# Designing a nanobody against the heme-degrading monooxygenase HmoA

Target, bacterial HmoA: MLTRDTILETAIFDILPGRGGDFEAAIAQALPLLAATEGYLTHRVRRCVEDPNRYLLLVEWRSVADHMEGFRNSPRFPQWRSLIGPFFAVPPQVQHHSFVA

Starting nanobody: QVQLVESGGGSVQAGGSLRLSCAASGSTYGILAMGWFRQAPGKEREGVAALNPDWGFTYYANSVKGRFTVSLDNAKNTVYLQMNSLKPEDTALYYCAASRNTYRNQLRASNYDYWGQGTQVTVSA

A model of the two together, with the target as the first chain:
């Protein structure tokens, strides 16, 4: 099902130094908001080995619109923002990718 | 897809103020950054101010910090640039810009996908 027709979101979070543990707890609380969104399929969160203040969120969506219109315009987005936004050093880098291989 | 229309330019004396407006229309839901750039005759286009609406970050060129304020009215899809304590060096054509991506340098023009046609600001001594 996670195949040719779905979209992979990548979000790169750069976290304020020393705040990684608090961010990890905050994103664990926030992920159910994302997962409740129509068109959400699955996610993974990883921490960058080379830069421990950097995190990667991978989310598979049925479509870009489910993320950028459905989630971003929902009442859940302000809650998402309030939980994790205080930890960001810079705005998250967000992109969407179609299947290649 | 996205159209940007600037307004509010004009002529003022040094020390004066102007407020620029940039109305965005079309497919704006994917816009992650908006900014103001300027270009004086014989100079390269330079970033002035930018904001990230989702996360509340604002950015200013050192030359305008404390004098200019960027803000957004989400209900009107309009970004503003309040310019106070204007100097002759602020004379330029001012452009509104928008991006579907975020980059570390929010004041770099090459990072922006959509551009308005510009509004002239002239500050006389």
């Amino acid at each position: 099902m996670l195949t040719r027709d779905t979209i992979l979101e990548t979000a790169i979070f750069d976290i304020l130094p020393g705040r990684g543990g608090d961010f990890e707890a905050a994103i664990a609380q926030a992920l159910p908001l994302l997962a409740a969104t129509e068109g959400y399929l699955t996610h993974r969160v990883r921490r960058c080995v080379e830069d421990p203040n950097r995190y990667l969120l991978l989310v598979e969506w049925r479509s870009v619109a489910d993320h950028m219109e459905g989630f971003r315009n929902s009442p859940r987005f302000p809650q998402w923002r309030s939980l994790i936004g205080p930890f960001f050093a810079v705005p998250p880098q967000v992109q969407h990718h179609s299947f290649v291989a | 897809q996205v159209q940007l229309v600037e307004s509010g330019g004009g002529s003022v004396q040094a020390g004066g103020s102007l407020r620029l407006s940039c109305a965005a229309s079309g497919s704006t839901y994917g816009i992650l950054a908006m900014g103001w750039f300027r270009q004086a005759p014989g100079k390269e286009r330079e970033g002035v101010a930018a904001l990230n609406p989702d996360w509340g970050f604002t950015y200013y060129a050192n030359s305008v910090k404390g004098r200019f304020t960027v803000s957004l009215d989400n209900a009107k899809n309009t970004v503003y640039l309040q310019m106070n304590s204007l100097k002759p060096e602020d004379t330029a054509l001012y452009y509104c810009a928008a991006s579907r991506n975020t980059y570390r340098n929010q004041l770099r023009a090459s990072n922006y996908d959509y551009w308005g046609q510009g509004t002239q600001v002239t500050v006389s001594a």

The site combines a helical face, including target Met68, Arg72 and Phe77, with a largely nonpolar loop from Phe88 to Pro92 and nearby strand residues. Numbering is sequential along each chain, not by an antibody scheme. All structures and binding changes here are computed, not measured. Each round mutates the template, meaning the best design so far.

## Round 1: isoleucine in place of Trp55

Problem: Does this CDR2 mutation weaken or strengthen the nanobody's association with HmoA?

Solution: It is predicted to weaken it. Trp55 lies against target Phe77, Trp80, Arg81, Ile84, Gly85, Phe88 and Pro92, whereas the variant cannot be placed reliably. Isoleucine is probably too small to cover that broad surface.

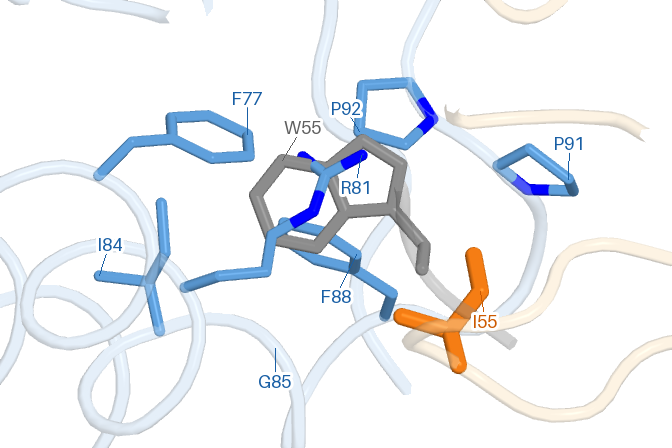
Isoleucine (orange) in place of Trp55 (gray), with target residues (blue) including Phe77, Ile84 and Phe88. Throughout, dashed lines are the polar contacts of just the one model drawn; a bond that most other predictions lack is treated as absent in the text.

## Round 2: asparagine in place of Asp54

Problem: Does this CDR2 variant at least match the template?

Solution: No, its predicted binding falls far short. Asp54 forms a salt bridge with target Arg72, touches Phe77 and makes a backbone hydrogen bond to Arg81. Asparagine has a similar shape without the charge, but no dependable pose emerges to show what goes wrong.

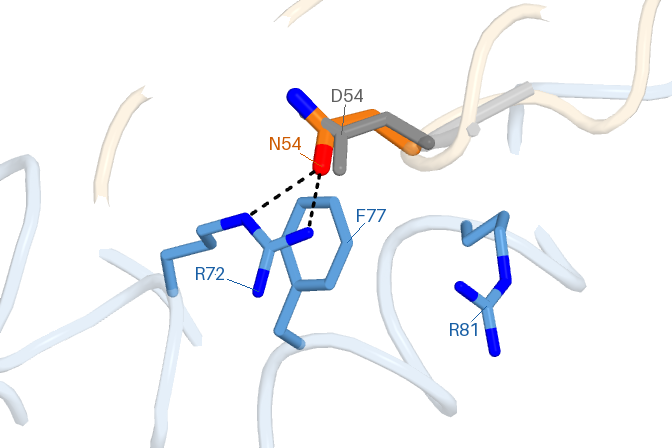
Asparagine in place of Asp54, with target Arg72, Phe77 and Arg81.

## Round 3: methionine in place of Asp54

Problem: Is this variant a stronger or weaker binder than the template?

Solution: Much weaker in the model, again without a trustworthy pose. A long, nonpolar side chain is presumably a poor substitute for aspartate beside target Arg72.

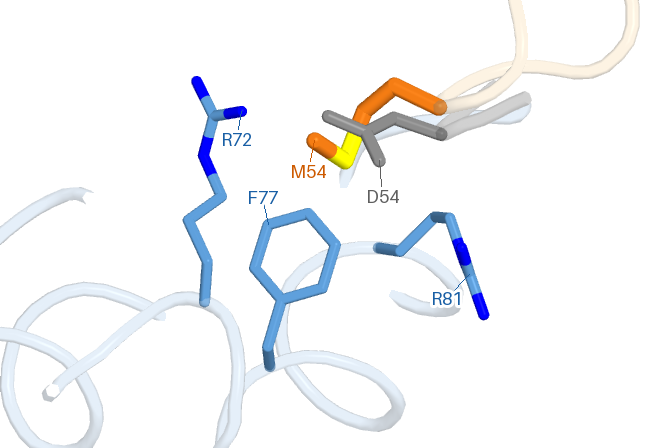
Methionine in place of Asp54, with target Arg72, Phe77 and Arg81.

## Round 4: serine in place of Phe57

Problem: What would you expect from this CDR2 mutation?

Solution: Expect much weaker binding. Phe57 covers target Phe88, Ala89, Val90 and Pro91. The variant's placement is uncertain, but small, polar serine probably leaves this greasy stretch exposed.

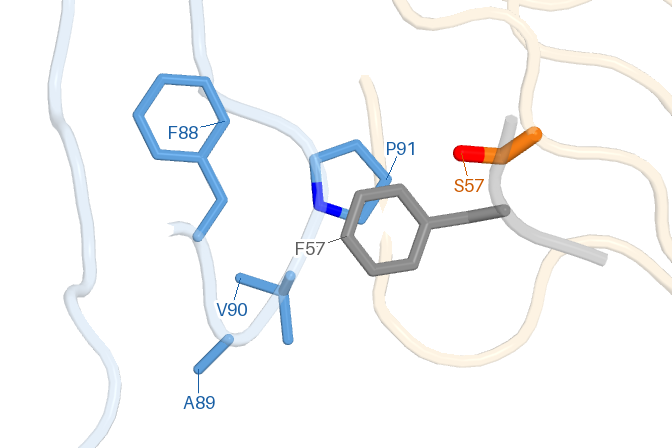
Serine in place of Phe57, with target residues Phe88 to Pro91.

## Round 5: tyrosine in place of Gly30, phenylalanine in place of Leu32, leucine in place of Arg100

Problem: Do these mutations together weaken or strengthen the association?

Solution: They strengthen the predicted association, and all three enter the template. In CDR1, Gly30 only grazes target Met68 and Arg72, while Tyr30 rests on Val64 and Met68. Phe32 loses leucine's contact with Met68, and CDR3 position 100 makes no lasting contact either way.

Binder Tyr29 gains a hydrogen bond to target Asn73, although Tyr59 and Thr102 leave target Pro91 and Arg104 loses its salt bridge to target Asp14. The new packing may help, but this round cannot credit any single mutation.

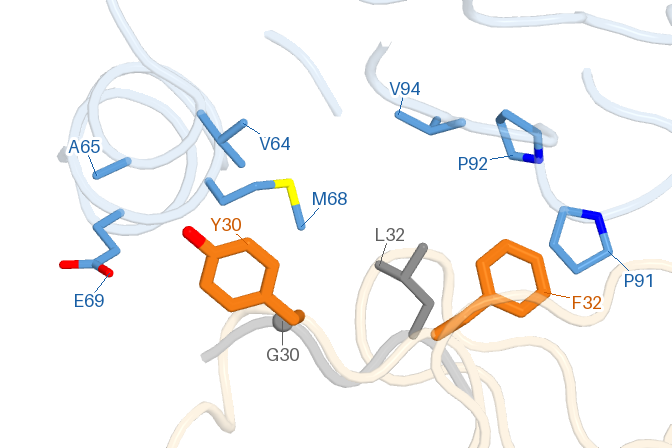
Tyrosine in place of Gly30 and phenylalanine in place of Leu32, with target residues including Val64, Met68 and Val94.

## Round 6: threonine in place of Asp54

Problem: Is this variant at least as good as the template?

Solution: Yes, it roughly matches it in predicted binding, though the template keeps aspartate. Threonine trades the salt bridge to target Arg72 for a hydrogen bond and preserves the Phe77 and Arg81 contacts. A negative charge therefore seems dispensable in this setting.

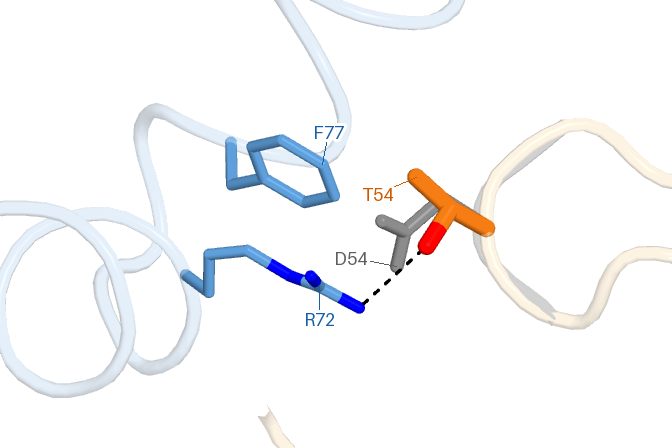
Threonine in place of Asp54, with target Arg72 and Phe77.

## Round 7: glutamine in place of Tyr30

Problem: Does this variant bind more strongly or more weakly than the template?

Solution: More weakly, by prediction. Glutamine gives up the ring's packing on target Val64 and Met68 and finds no stable partner. Binder Tyr29 also switches its hydrogen bond from target Asn73 to Glu69. This suggests that the ring at position 30 contributes useful nonpolar contact.

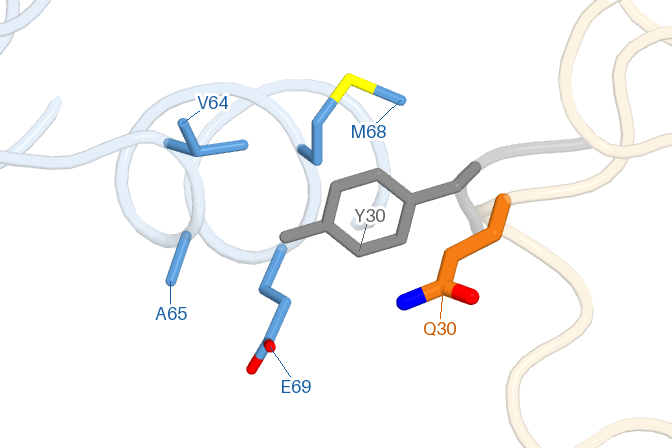
Glutamine in place of Tyr30, with target Val64, Ala65, Met68 and Glu69.

## Round 8: tyrosine in place of Gln106

Problem: What should happen to binding with this CDR3 mutation?

Solution: Expect much stronger binding, and Tyr106 joins the template. Glutamine has no persistent target contact, whereas tyrosine lies against Pro91. Aromatic rings pair well with proline, which plausibly explains the gain. Binder Thr102 also picks up target Val94, while Tyr30 loses Val64.

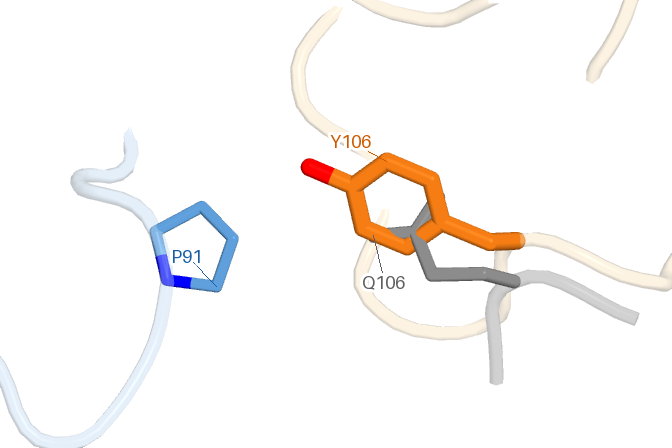
Tyrosine in place of Gln106, with target Pro91.

## Round 9: glutamate in place of Asp54

Problem: Does this mutation loosen or tighten the association?

Solution: It greatly loosens the modelled association. Glutamate touches target Phe77 and makes a backbone hydrogen bond to Arg81, but loses the Arg72 salt bridge despite its charge. Binder Ile31, Trp55 and Thr102 lose contacts with target Arg72, Trp80 and Val94, respectively. The extra length may disturb the surrounding fit.

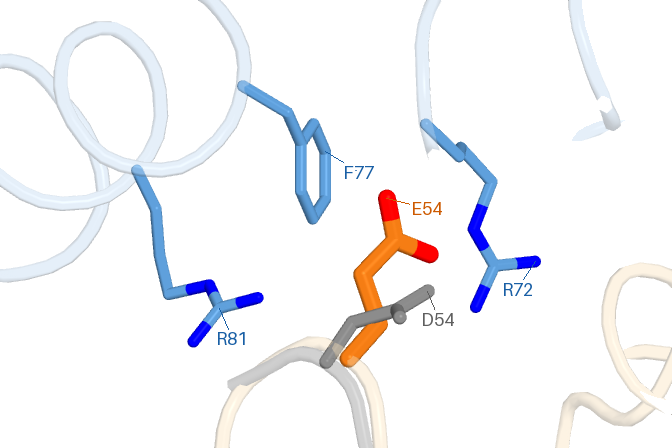
Glutamate in place of Asp54, with target Arg72, Phe77 and Arg81.

## Round 10: tyrosine in place of Phe57

Problem: Can this variant equal the template?

Solution: No, its computed binding falls well below it. Tyrosine keeps target Val90 and Pro91 but loses Phe88 and Ala89, and new contacts from binder Tyr30 and Asp54 do not compensate. The added hydroxyl probably keeps the ring from seating on this nonpolar loop.

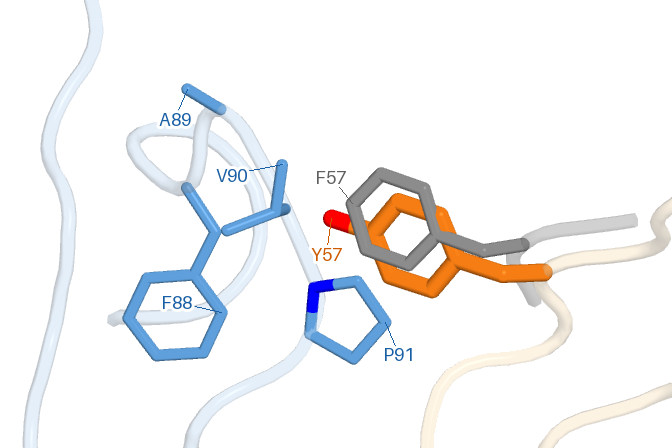
Tyrosine in place of Phe57, with target residues Phe88 to Pro91.

## Round 11: proline in place of Tyr29, tyrosine in place of Phe32, methionine in place of Phe57

Problem: Is this combination stronger or weaker than the template?

Solution: It is predicted to bind far more weakly. Proline loses Tyr29's contacts with target Arg72 and Asn73. Phe32 by now touches target Met68 and Val94, but tyrosine keeps only Met68. Methionine retains target Val90 and Pro91 while losing Phe88 and Ala89. Binder Tyr30 and Asp54 gain contacts, yet all three mutated positions shed some, so the blame cannot be assigned.

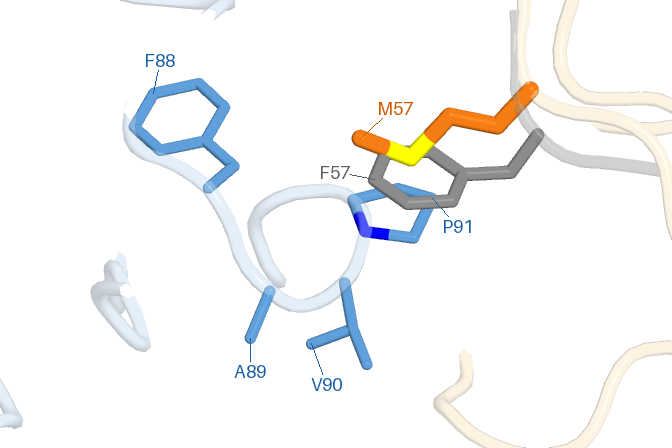
Methionine in place of Phe57, with target residues Phe88 to Pro91.

## Round 12: serine in place of Tyr29

Problem: What would you expect from this CDR1 mutation?

Solution: Expect stronger binding, and Ser29 is carried forward. Tyrosine packs against and hydrogen-bonds to target Asn73. Serine instead bonds to the backbone of Met68 and keeps the backbone hydrogen bond to Arg72. A small hydroxyl-bearing side chain seems to suit this helix, even though binder Trp55 loses target Trp80.

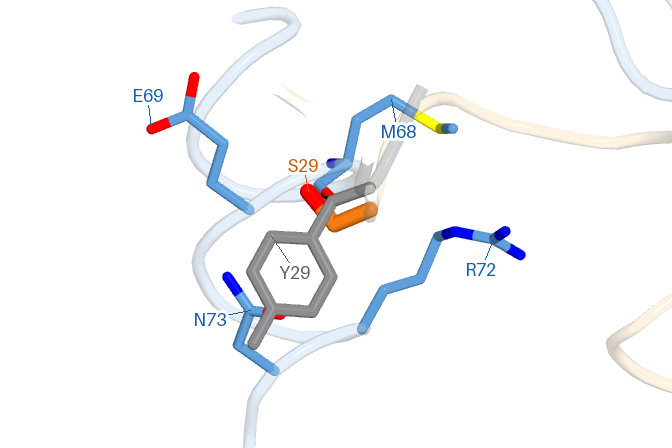
Serine in place of Tyr29, with target Met68, Glu69, Arg72 and Asn73.

## Round 13: leucine in place of Ser29

Problem: Does this mutation weaken or strengthen the association?

Solution: The prediction is that it weakens it. Leucine leans on target Glu69 and Asn73, and binder Trp55 regains target Trp80, but serine's hydrogen bonds to Met68 and Arg72 disappear. Nonpolar bulk against polar residues appears a poor exchange for those bonds.

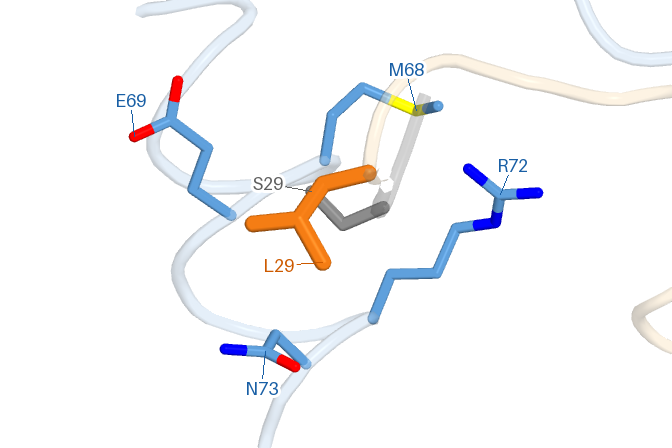
Leucine in place of Ser29, with target Met68, Glu69, Arg72 and Asn73.

## Round 14: histidine in place of Tyr30, lysine in place of Phe57, proline in place of Tyr106

Problem: Does this combination hold its own against the template?

Solution: No, its predicted binding is far poorer, with no credible pose. In the template, Tyr30 packs against target Met68 and Glu69 and hydrogen-bonds to the latter, Phe57 covers Phe88 to Pro91, and Tyr106 meets Pro91. Replacing all three rings probably removes too much packing, though their separate costs are unknown.

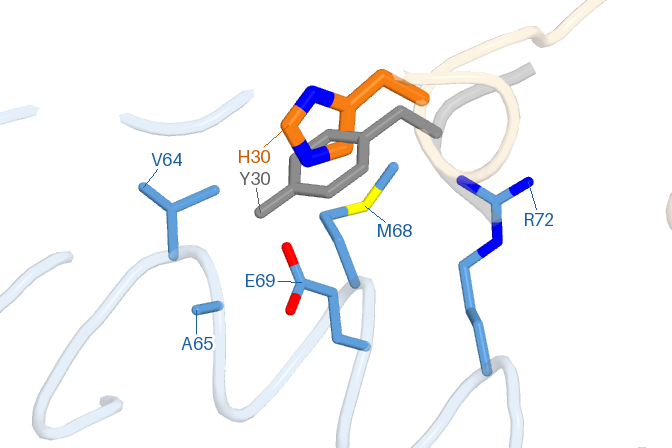
Histidine in place of Tyr30, with target residues including Met68, Glu69 and Arg72.

## Round 15: serine in place of Asp54

Problem: Is this variant a stronger or weaker binder than the template?

Solution: Much weaker, as modelled. Serine replaces the salt bridge to target Arg72 with a hydrogen bond and still touches Phe77. However, binder Ser29 and Ile31 lose their backbone bonds to Arg72, and Thr102 leaves target Val94. Threonine makes similar local contacts without penalty on an earlier template, so those contacts alone do not explain the difference.

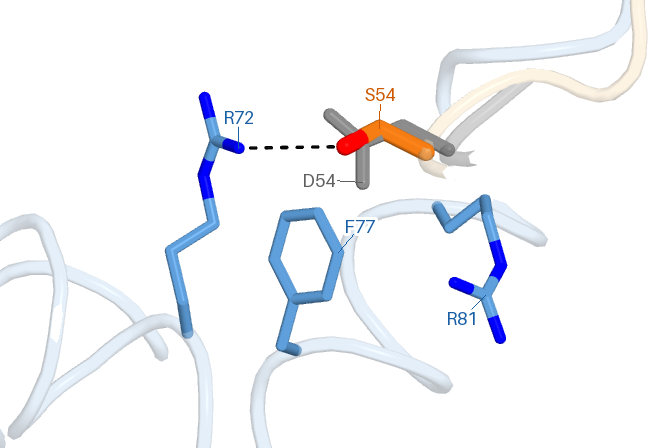
Serine in place of Asp54, with target Arg72, Phe77 and Arg81.

## Round 16: tyrosine in place of Ser29, leucine in place of Phe32, glutamine in place of Tyr103

Problem: What would you expect from these mutations together?

Solution: Expect weaker binding. Tyr29 trades serine's bond to target Met68 for contacts with Asn73, and Leu32 keeps Met68 but loses Val94. In CDR3, Gln103 adds a backbone hydrogen bond to target Gln93, where tyrosine has no regular contact.

Binder Thr102 also bonds to Gln93 and Trp55 regains target Trp80, but Arg104 loses the Asp14 salt bridge it has recovered in the template. The result agrees with round 12's preference for serine, without isolating it.

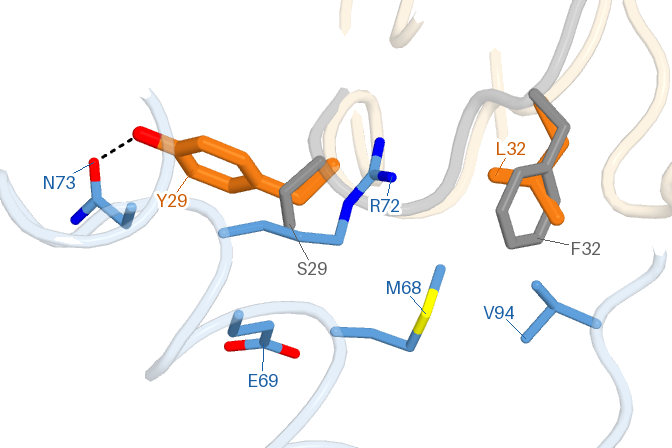
Tyrosine in place of Ser29 and leucine in place of Phe32, with target residues including Met68, Asn73 and Val94.

## The final design

The best design comes from round 12 and carries Ser29, Tyr30, Phe32, Leu100 and Tyr106. It is predicted to bind far better than the starting nanobody, with a confidently modelled interface.

Final sequence: QVQLVESGGGSVQAGGSLRLSCAASGSTSYIFAMGWFRQAPGKEREGVAALNPDWGFTYYANSVKGRFTVSLDNAKNTVYLQMNSLKPEDTALYYCAASLNTYRNYLRASNYDYWGQGTQVTVSA

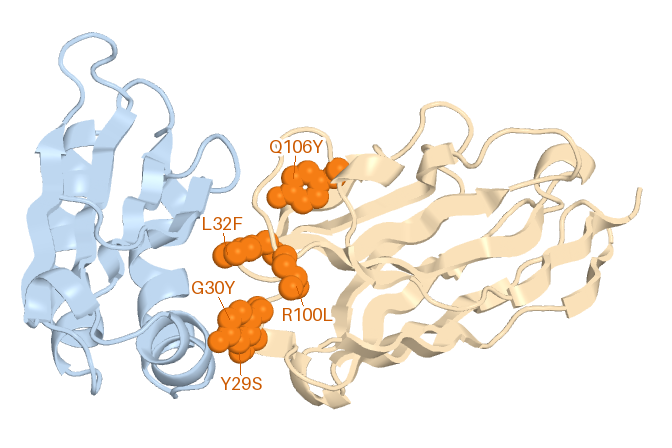
The final complex, with the target pale blue, the binder pale orange and side chains that differ from the start as orange spheres.

## What HmoA wants from a binder

The predictions favor aromatic rings on the target's nonpolar surfaces: binder Trp55 against Ile84, Phe88 and Pro92, Phe57 along Phe88 to Pro91, Tyr106 on Pro91, and Tyr30 on Met68. Phe32 touches target Met68 and Val94, but neither it nor Leu100 is tested alone.

Around target Arg72, they favor compact polar side chains: serine at binder position 29 and aspartate at 54, with threonine a comparable alternative at 54 on one template.

They disfavor isoleucine at binder position 55, glutamine at 30, and leucine or tyrosine in place of Ser29. Even conservative mutations can be costly, as with asparagine or glutamate at 54 and tyrosine at 57. Methionine and serine at 54, and serine at 57, are also predicted to weaken binding sharply.